# Side-chain changes in a minibinder against Pirin

The target is Pirin.

Target sequence: MNKKVIKKTDSAFNPIAKGLKGAGFFARDFPIEPFLLFSEFRMSQQVFGPHPHAGVSVMTYMRPDSKESYINRDNLSGLSYIEPGGLQIMQAGSGMHHDEFPKVQGVETSGFQIWFNHSDKNRFVTPKSIHVDAKDVPEVVSDNALVRIVHGTYDGKSTTHKMVTDIDLFHIYLKPHKSITIVTKPMAFVYGMEGSGATEGEQILPKTMINYSLEGDSITVEAGEEGLQFMLGSGTPHNEPIVYGGPFVATTSEQMEEMQHRYSRGEMGKLEPYFY

Starting binder: MSRFIILLIRIMILGYRDGGYTLFNREEYEEMMEELIESYREQGVSEEELEEFEREYREILDEAFR

Structure prediction before any mutation:
Amino acid sequence: MNKKVIKKTDSAFNPIAKGLKGAGFFARDFPIEPFLLFSEFRMSQQVFGPHPHAGVSVMTYMRPDSKESYINRDNLSGLSYIEPGGLQIMQAGSGMHHDEFPKVQGVETSGFQIWFNHSDKNRFVTPKSIHVDAKDVPEVVSDNALVRIVHGTYDGKSTTHKMVTDIDLFHIYLKPHKSITIVTKPMAFVYGMEGSGATEGEQILPKTMINYSLEGDSITVEAGEEGLQFMLGSGTPHNEPIVYGGPFVATTSEQMEEMQHRYSRGEMGKLEPYFY
Amino acid sequence: MSRFIILLIRIMILGYRDGGYTLFNREEYEEMMEELIESYREQGVSEEELEEFEREYREILDEAFR
Repeated sequence: MNKKVIKKTDSAFNPIAKGLKGAGFFARDFPIEPFLLFSEFRMSQQVFGPHPHAGVSVMTYMRPDSKESYINRDNLSGLSYIEPGGLQIMQAGSGMHHDEFPKVQGVETSGFQIWFNHSDKNRFVTPKSIHVDAKDVPEVVSDNALVRIVHGTYDGKSTTHKMVTDIDLFHIYLKPHKSITIVTKPMAFVYGMEGSGATEGEQILPKTMINYSLEGDSITVEAGEEGLQFMLGSGTPHNEPIVYGGPFVATTSEQMEEMQHRYSRGEMGKLEPYFY
Repeated sequence: MSRFIILLIRIMILGYRDGGYTLFNREEYEEMMEELIESYREQGVSEEELEEFEREYREILDEAFR
């Protein structure tokens, strides 16, 4: 039974800093838990430095058409390149540091930064870093579409890495005038990337987010004349309290205070600034 | 919309602080803030929202450069 649309949002890139613009959807404003942040960015300058996260997992997925690789640095795995079409996952848990910026200063990179909530049970899991090369992202090809499995399982094919958050994330190239029906987890959204399409009578354009009802088990998306690229995210809501504190996310204010104390005591590792 | 942007600005400015420095000094960040405000105004963001954004940004700067 197809899910109904409960919210449609057309968005645009906004400047955030010199050399950084993005479109973002935050769980405080959109019904996307266990995703906490879903954002698309364009970055051409180093604008962040080493910074911590705790209580969440952070994914950077580079668009396959990004002009250049992105750099990940974290206190566990060191420096790695996130090539166009590849991804990095920082399972921060009890706390770790990372830094991210374009491989080449001044060359625009294109990608997604996505935060995933941890359940209370997994709030303080041991930190780890996961890197997936572009060539190792599973793909399923049909007459209608190419599905890149950024995380999870589609049509019997699964990613080999695992996360503590129960989600699927698919990057789908839907051919002109074709449709696709996908069985999803209870929470589901679509985000348009290129071209145009429709779902349940609502138009999908680049930077359109569609949020679906919890009722129903599937979504159907149709592409327009030029086809449609889109992201499909789905997940099992935790339905637990959430406390936000910048880069930290907790279940209770006591946990948030503990995270702040751990950080101030140097218990989340260290990462020295990087200069090109 | 503004919560997402403020979250990222907070990480940009305060994420370094316990590492002993910031990428830019306060005056440089204030200049960046003014440029963002002008860009948002040109996009049609209301003056009320711009005042709230400026207030939140300045609070982050006050915390970082105390």

All structures and binding effects here are computed predictions, not experimental findings.

## Design 1: G15→R and L36→F

Binding-wise, the variant with G15→R and L36→F is predicted to be about unchanged. In the binder's loop, G15 makes a backbone hydrogen bond to target Y263; arginine instead lies against target P50, while binder L14 picks up target P52 and Y263. On helix 2, position 36 trades target P15 and I16 for N14. Gains and losses may cancel, and the starting binder remains the incumbent.

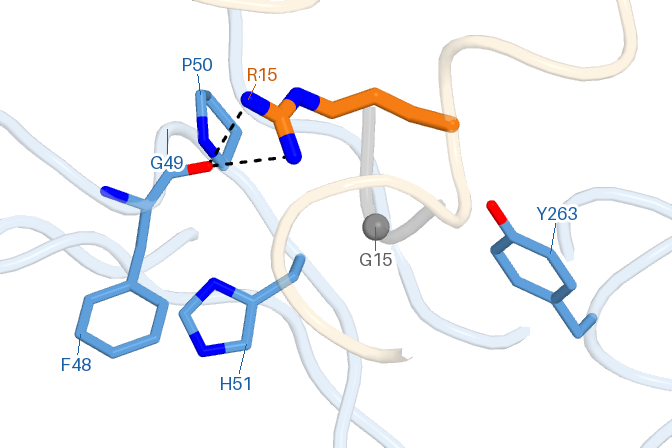
G15→R near target P50 and Y263, with the old side chain gray, the new one orange and target residues blue. Only one of the repeated predictions is pictured each time, with dashes for its possible hydrogen bonds; the description keeps to bonds found in a majority of the models.

## Design 2: I11→A

Honestly, the I11→A mutant looks like a large step backward in predicted binding. I11, on helix 1, sits among target F48, H51, W115 and P247. The variant cannot be placed reliably, so its contacts are unknown, but a lone methyl group probably leaves this ring-lined pocket underfilled. Isoleucine stays.

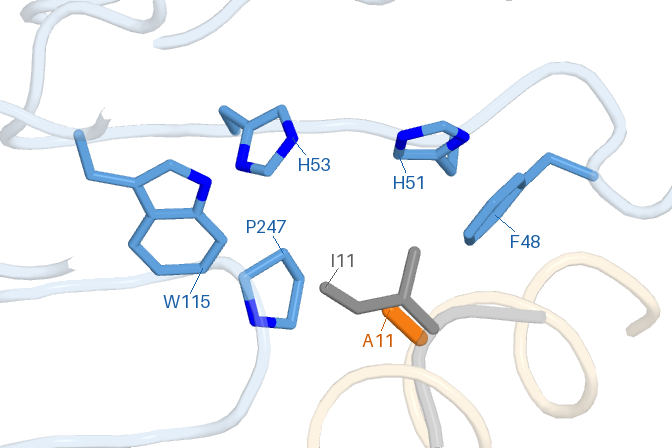
I11→A laid onto the earlier design's pose, among target F48, H51, H53, W115 and P247.

## Design 3: R3→K and Y21→P

For the binder carrying R3→K and Y21→P, modelled association is disfavored relative to the incumbent. R3, on helix 1, touches target F26 and R28 and forms a salt bridge with D29; lysine, despite its matching charge, keeps only F26. In the loop, proline gives up the tyrosine's contact with target P273. Either loss could be responsible, and neither change is kept.

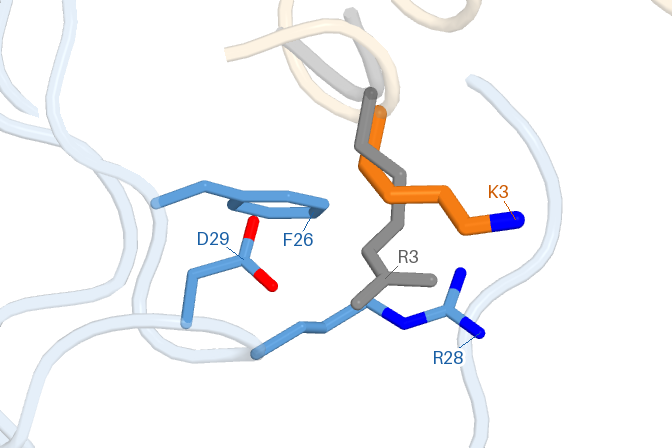
R3→K beside target F26, R28 and D29.

## Design 4: L8→I

Next is L8→I, and predicted affinity improves. Leucine at this helix 1 position touches target I16; isoleucine holds that contact and adds target F48. The two side chains are the same size, so the gain likely comes from shape, with branching nearer the backbone fitting better between these hydrophobic residues. This becomes the incumbent.

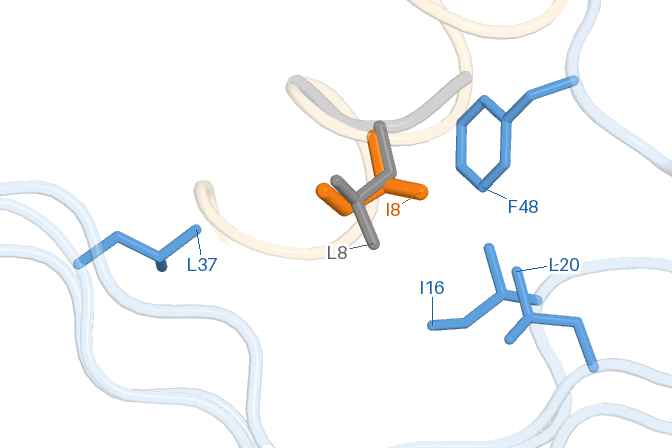
L8→I with target I16, L20, L37 and F48.

## Design 5: I5→H

In terms of computed binding, the I5→H variant is badly impaired. Both side chains rest against target N14 from helix 1, and binder Q43 even gains a hydrogen bond to that residue. The contacts do not explain the drop, and the incumbent stands.

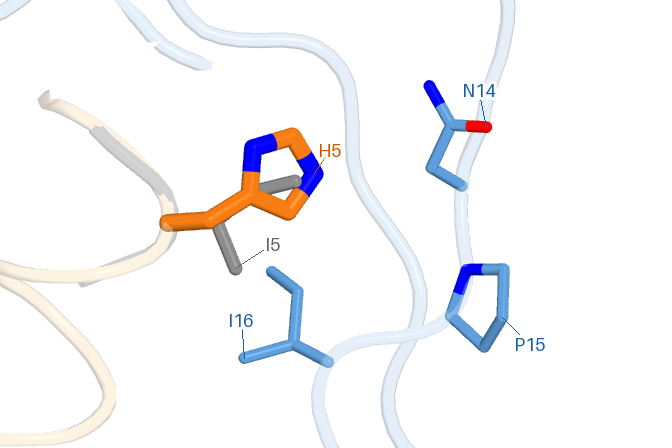
I5→H alongside target N14, P15 and I16.

## Design 6: I5→H and M12→I

Frankly, I5→H with M12→I looks like a major setback in the prediction. H5 touches target I16 as well as N14. Farther along helix 1, isoleucine at 12 retains target V47 and F48 but loses the methionine's contact with A17. Since I5→H alone is already very costly in this background, we cannot tell what M12→I contributes. Both are dropped.

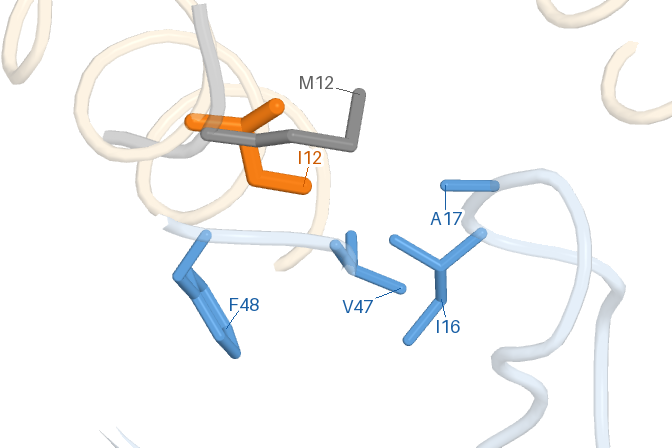
M12→I near target I16, A17, V47 and F48.

## Design 7: L7→V

With L7→V, predicted association is strongly disfavored relative to the incumbent. L7 extends from helix 1 to target F26, W115 and G246, whereas valine reaches only F26. Being a carbon shorter, it probably cannot span this largely aromatic patch, and it is also a poorer helix former. Leucine stays.

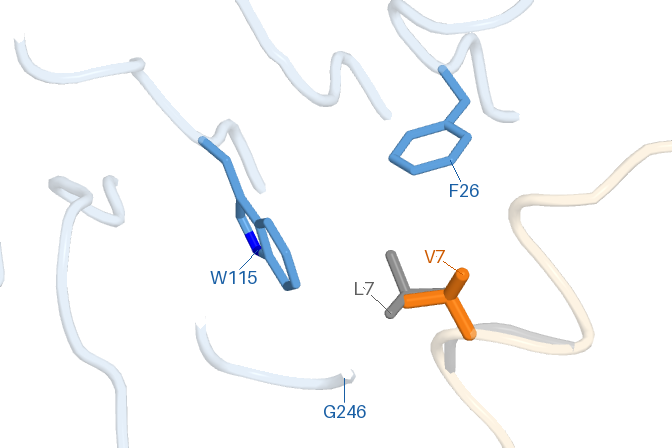
L7→V facing target F26, W115 and G246.

## Design 8: I5→H and L36→A

Now I5→H comes with L36→A, and expected affinity improves. Position 5 moves from target N14 to I16. On helix 2, L36 covers target P15 and I16, but alanine only grazes P15; meanwhile binder M32 gains target A17 and K18, and binder E35 gains target P15.

Histidine alone does badly against this same incumbent, so L36→A makes the difference, perhaps by leaving room for H5 and letting helix 2 settle differently on the target strand. Whether alanine would help without histidine is untested. The pair is carried forward.

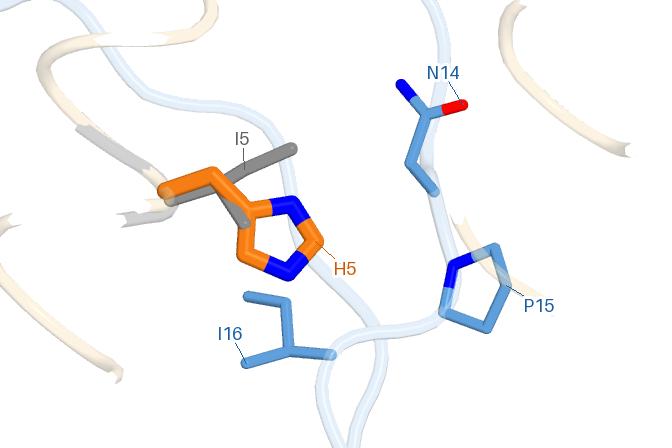
I5→H next to target N14, P15 and I16.

## Design 9: I11→V and L14→W

Binding-wise, the variant with I11→V and L14→W is predicted to be improved. Valine preserves the isoleucine's contacts with target F48, H51, W115 and P247. In the loop, L14 has no consistent partner, whereas tryptophan spreads across target P52, G245, G246, P247, F248 and Y263.

A broad indole suits a surface of prolines, glycines and aromatic rings, which offers a plausible explanation, though neither change is tested alone. Both enter the incumbent.

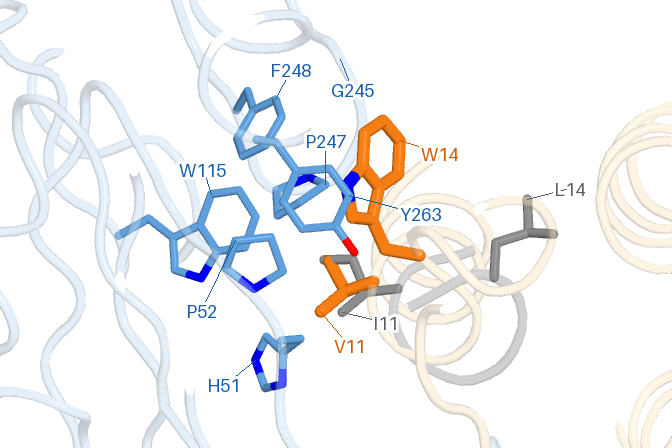
I11→V and L14→W among target H51, P52, W115, G245, P247, F248 and Y263.

## Design 10: F24→N and M32→V

The mutant with F24→N and M32→V looks like a step backward in modelled binding. The loop's F24 lies against target K18 and V47, and asparagine holds neither. On helix 2, valine at 32 keeps target A17 but exchanges K18 for P15 and I16. Binder L7 also loses target G246, and W14 slips off target G245 and G246, so the cost may be partly indirect. The incumbent stands.

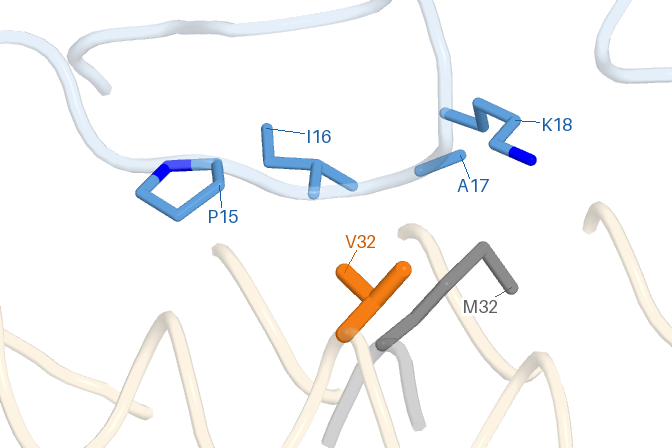
M32→V beside target P15, I16, A17 and K18.

## Design 11: M12→I and M32→V

For the binder carrying M12→I and M32→V, computed association is weaker than the incumbent's. Position 12 keeps target F48 but swaps A17 for V47. V32 adds target P15 and I16 to the methionine's A17 and K18, yet binder F4 loses target I16 and binder L7 loses target G246. Replacing flexible methionines with stiff, branched residues may shift how helix 1 sits. Neither change is kept.

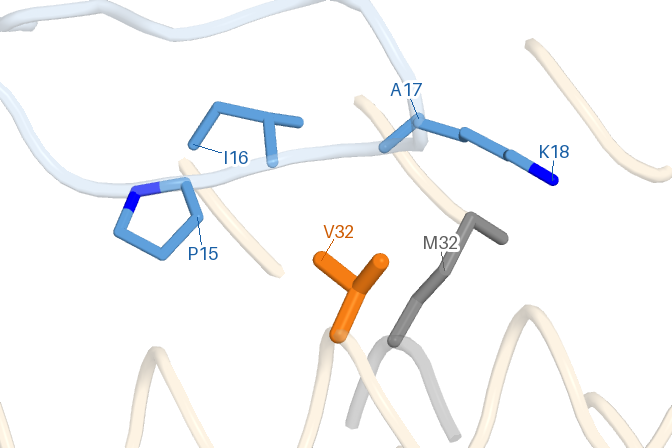
M32→V along the target stretch from P15 to K18.

## Design 12: M12→I and F24→N

Pair M12→I with F24→N, and predicted affinity worsens. Again I12 takes target V47 in place of A17, and N24 lets go of target K18 and V47. Binder L7 and W14 both lose target G246. Every pairing of the changes at 12, 24 and 32 thus falls short, suggesting that more than one is unfavorable, although none is isolated. The incumbent is retained.

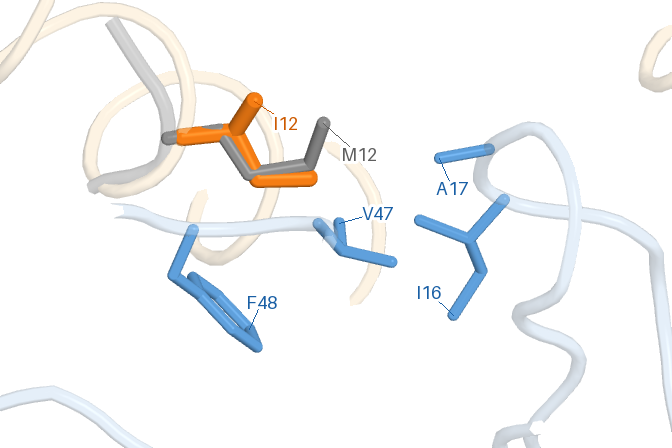
M12→I with target I16, A17, V47 and F48.

## Design 13: G15→P

As for modelled binding, the G15→P variant is essentially unchanged. G15 by now only brushes target Y263. Proline instead meets target H51, and binder D18 gains target Y263, but binder Y21 loses target G49 and P50. The loop seems to absorb the rigid residue by trading contacts. Glycine stays.

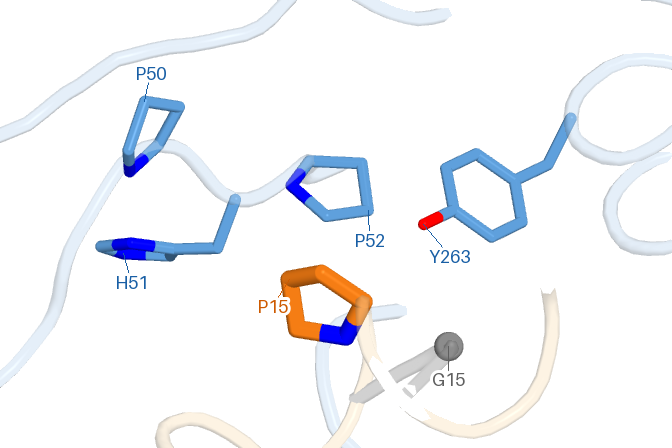
G15→P near target P50, H51, P52 and Y263.

## Design 14: V11→A and M32→P

Honestly, V11→A with M32→P looks like a severe loss of predicted binding. Alanine gives up target F48 and W115 and only skims H51 and P247, in keeping with the poor showing of I11→A. Proline at 32 retains target A17 but loses K18, and with no backbone NH to donate, it may also distort helix 2. Both could contribute, and both are discarded.

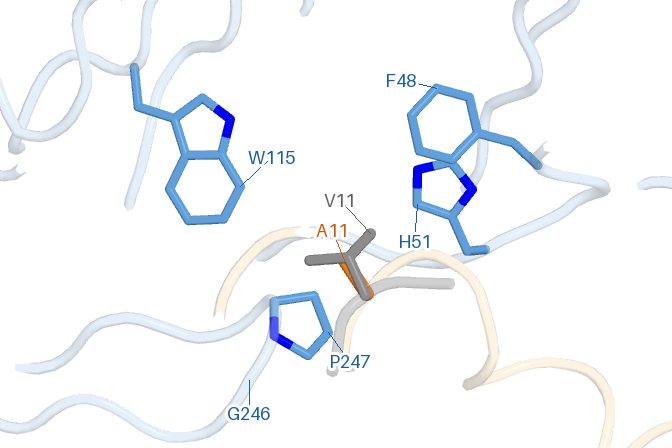
V11→A among target F48, H51, W115, G246 and P247.

## Design 15: F4→Y and W14→Y

With F4→Y and W14→Y, expected association is on par with the incumbent. On helix 1, Y4 keeps the phenylalanine's contacts with target I16, A23, G24, L37 and S39, and adds G22. Y14 holds target P52, P247, F248 and Y263 but misses G245 and G246. Aromatic rings appear to preserve the main packing at both sites, though opposing effects could be cancelling. The incumbent stays.

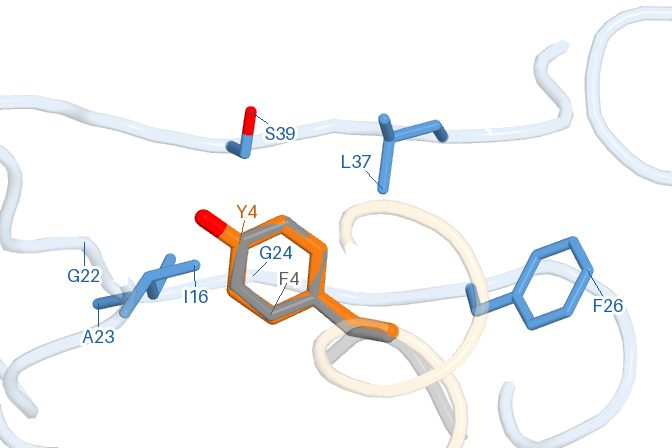
F4→Y against target I16, G22, A23, G24, F26, L37 and S39.

## Design 16: F4→K and L7→W

Here the changes are F4→K and L7→W, and computed affinity falls sharply. K4 touches target G24, F26 and L37 but loses I16, A23 and S39, bringing a charge onto a mostly nonpolar surface. W7 keeps the leucine's partners, adds the target's L36, Y244 and V249, and hydrogen-bonds to the backbone of target G246. However, binder V11 loses target F48. The lysine may be costly to bury, or the tryptophan may wedge helix 1 out of place. Neither is kept.

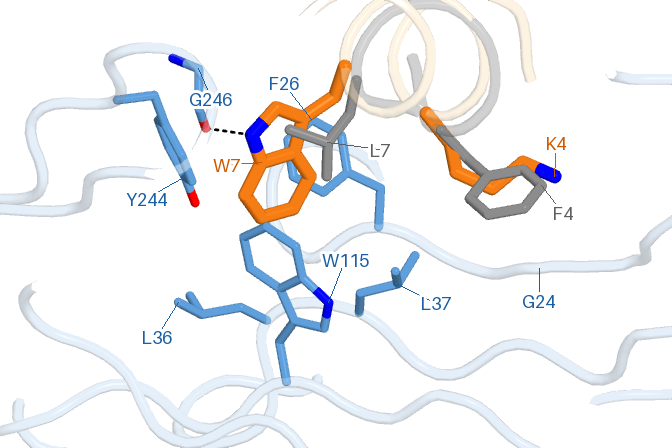
F4→K and L7→W with target G24, F26, L36, L37, W115, Y244 and G246.

## The resulting binder

Design 9 is the best overall, carrying I5→H, L8→I, I11→V, L14→W and L36→A. It is predicted to bind far better than the start, and its interface is modelled with confidence.

Final sequence: MSRFHILIIRVMIWGYRDGGYTLFNREEYEEMMEEAIESYREQGVSEEELEEFEREYREILDEAFR

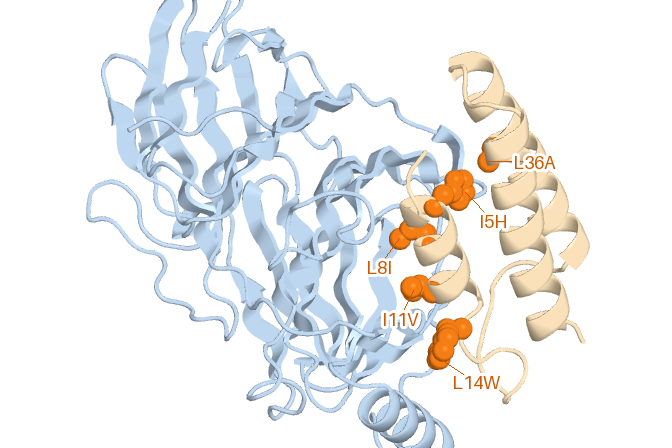
The whole final complex, with the target pale blue, the binder pale orange and side chains that differ from the start as orange spheres.

## What Pirin wants from a binder

The predictions favor a closely fitted hydrophobic face on binder helix 1: an aromatic ring at 4 over target I16 and L37, leucine at 7 spanning target F26 and W115, isoleucine at 8 reaching target F48, and valine or isoleucine at 11 against target H51 and W115. At the edge, binder R3 supplies a salt bridge to target D29.

They also favor designs with tryptophan or tyrosine at binder position 14, against target P247, F248 and Y263, and with binder M12, F24 and M32 retained around target A17, K18 and V47. Binder position 15 appears tolerant, while histidine at 5 is favored only alongside alanine at 36.

The changes to avoid, by these predictions, are alanine at 11, valine at 7 and histidine at 5 while L36 remains. Lysine at 4, tryptophan at 7 and proline at 32 are suspect too, though each appears only as half of a strongly disfavored pair.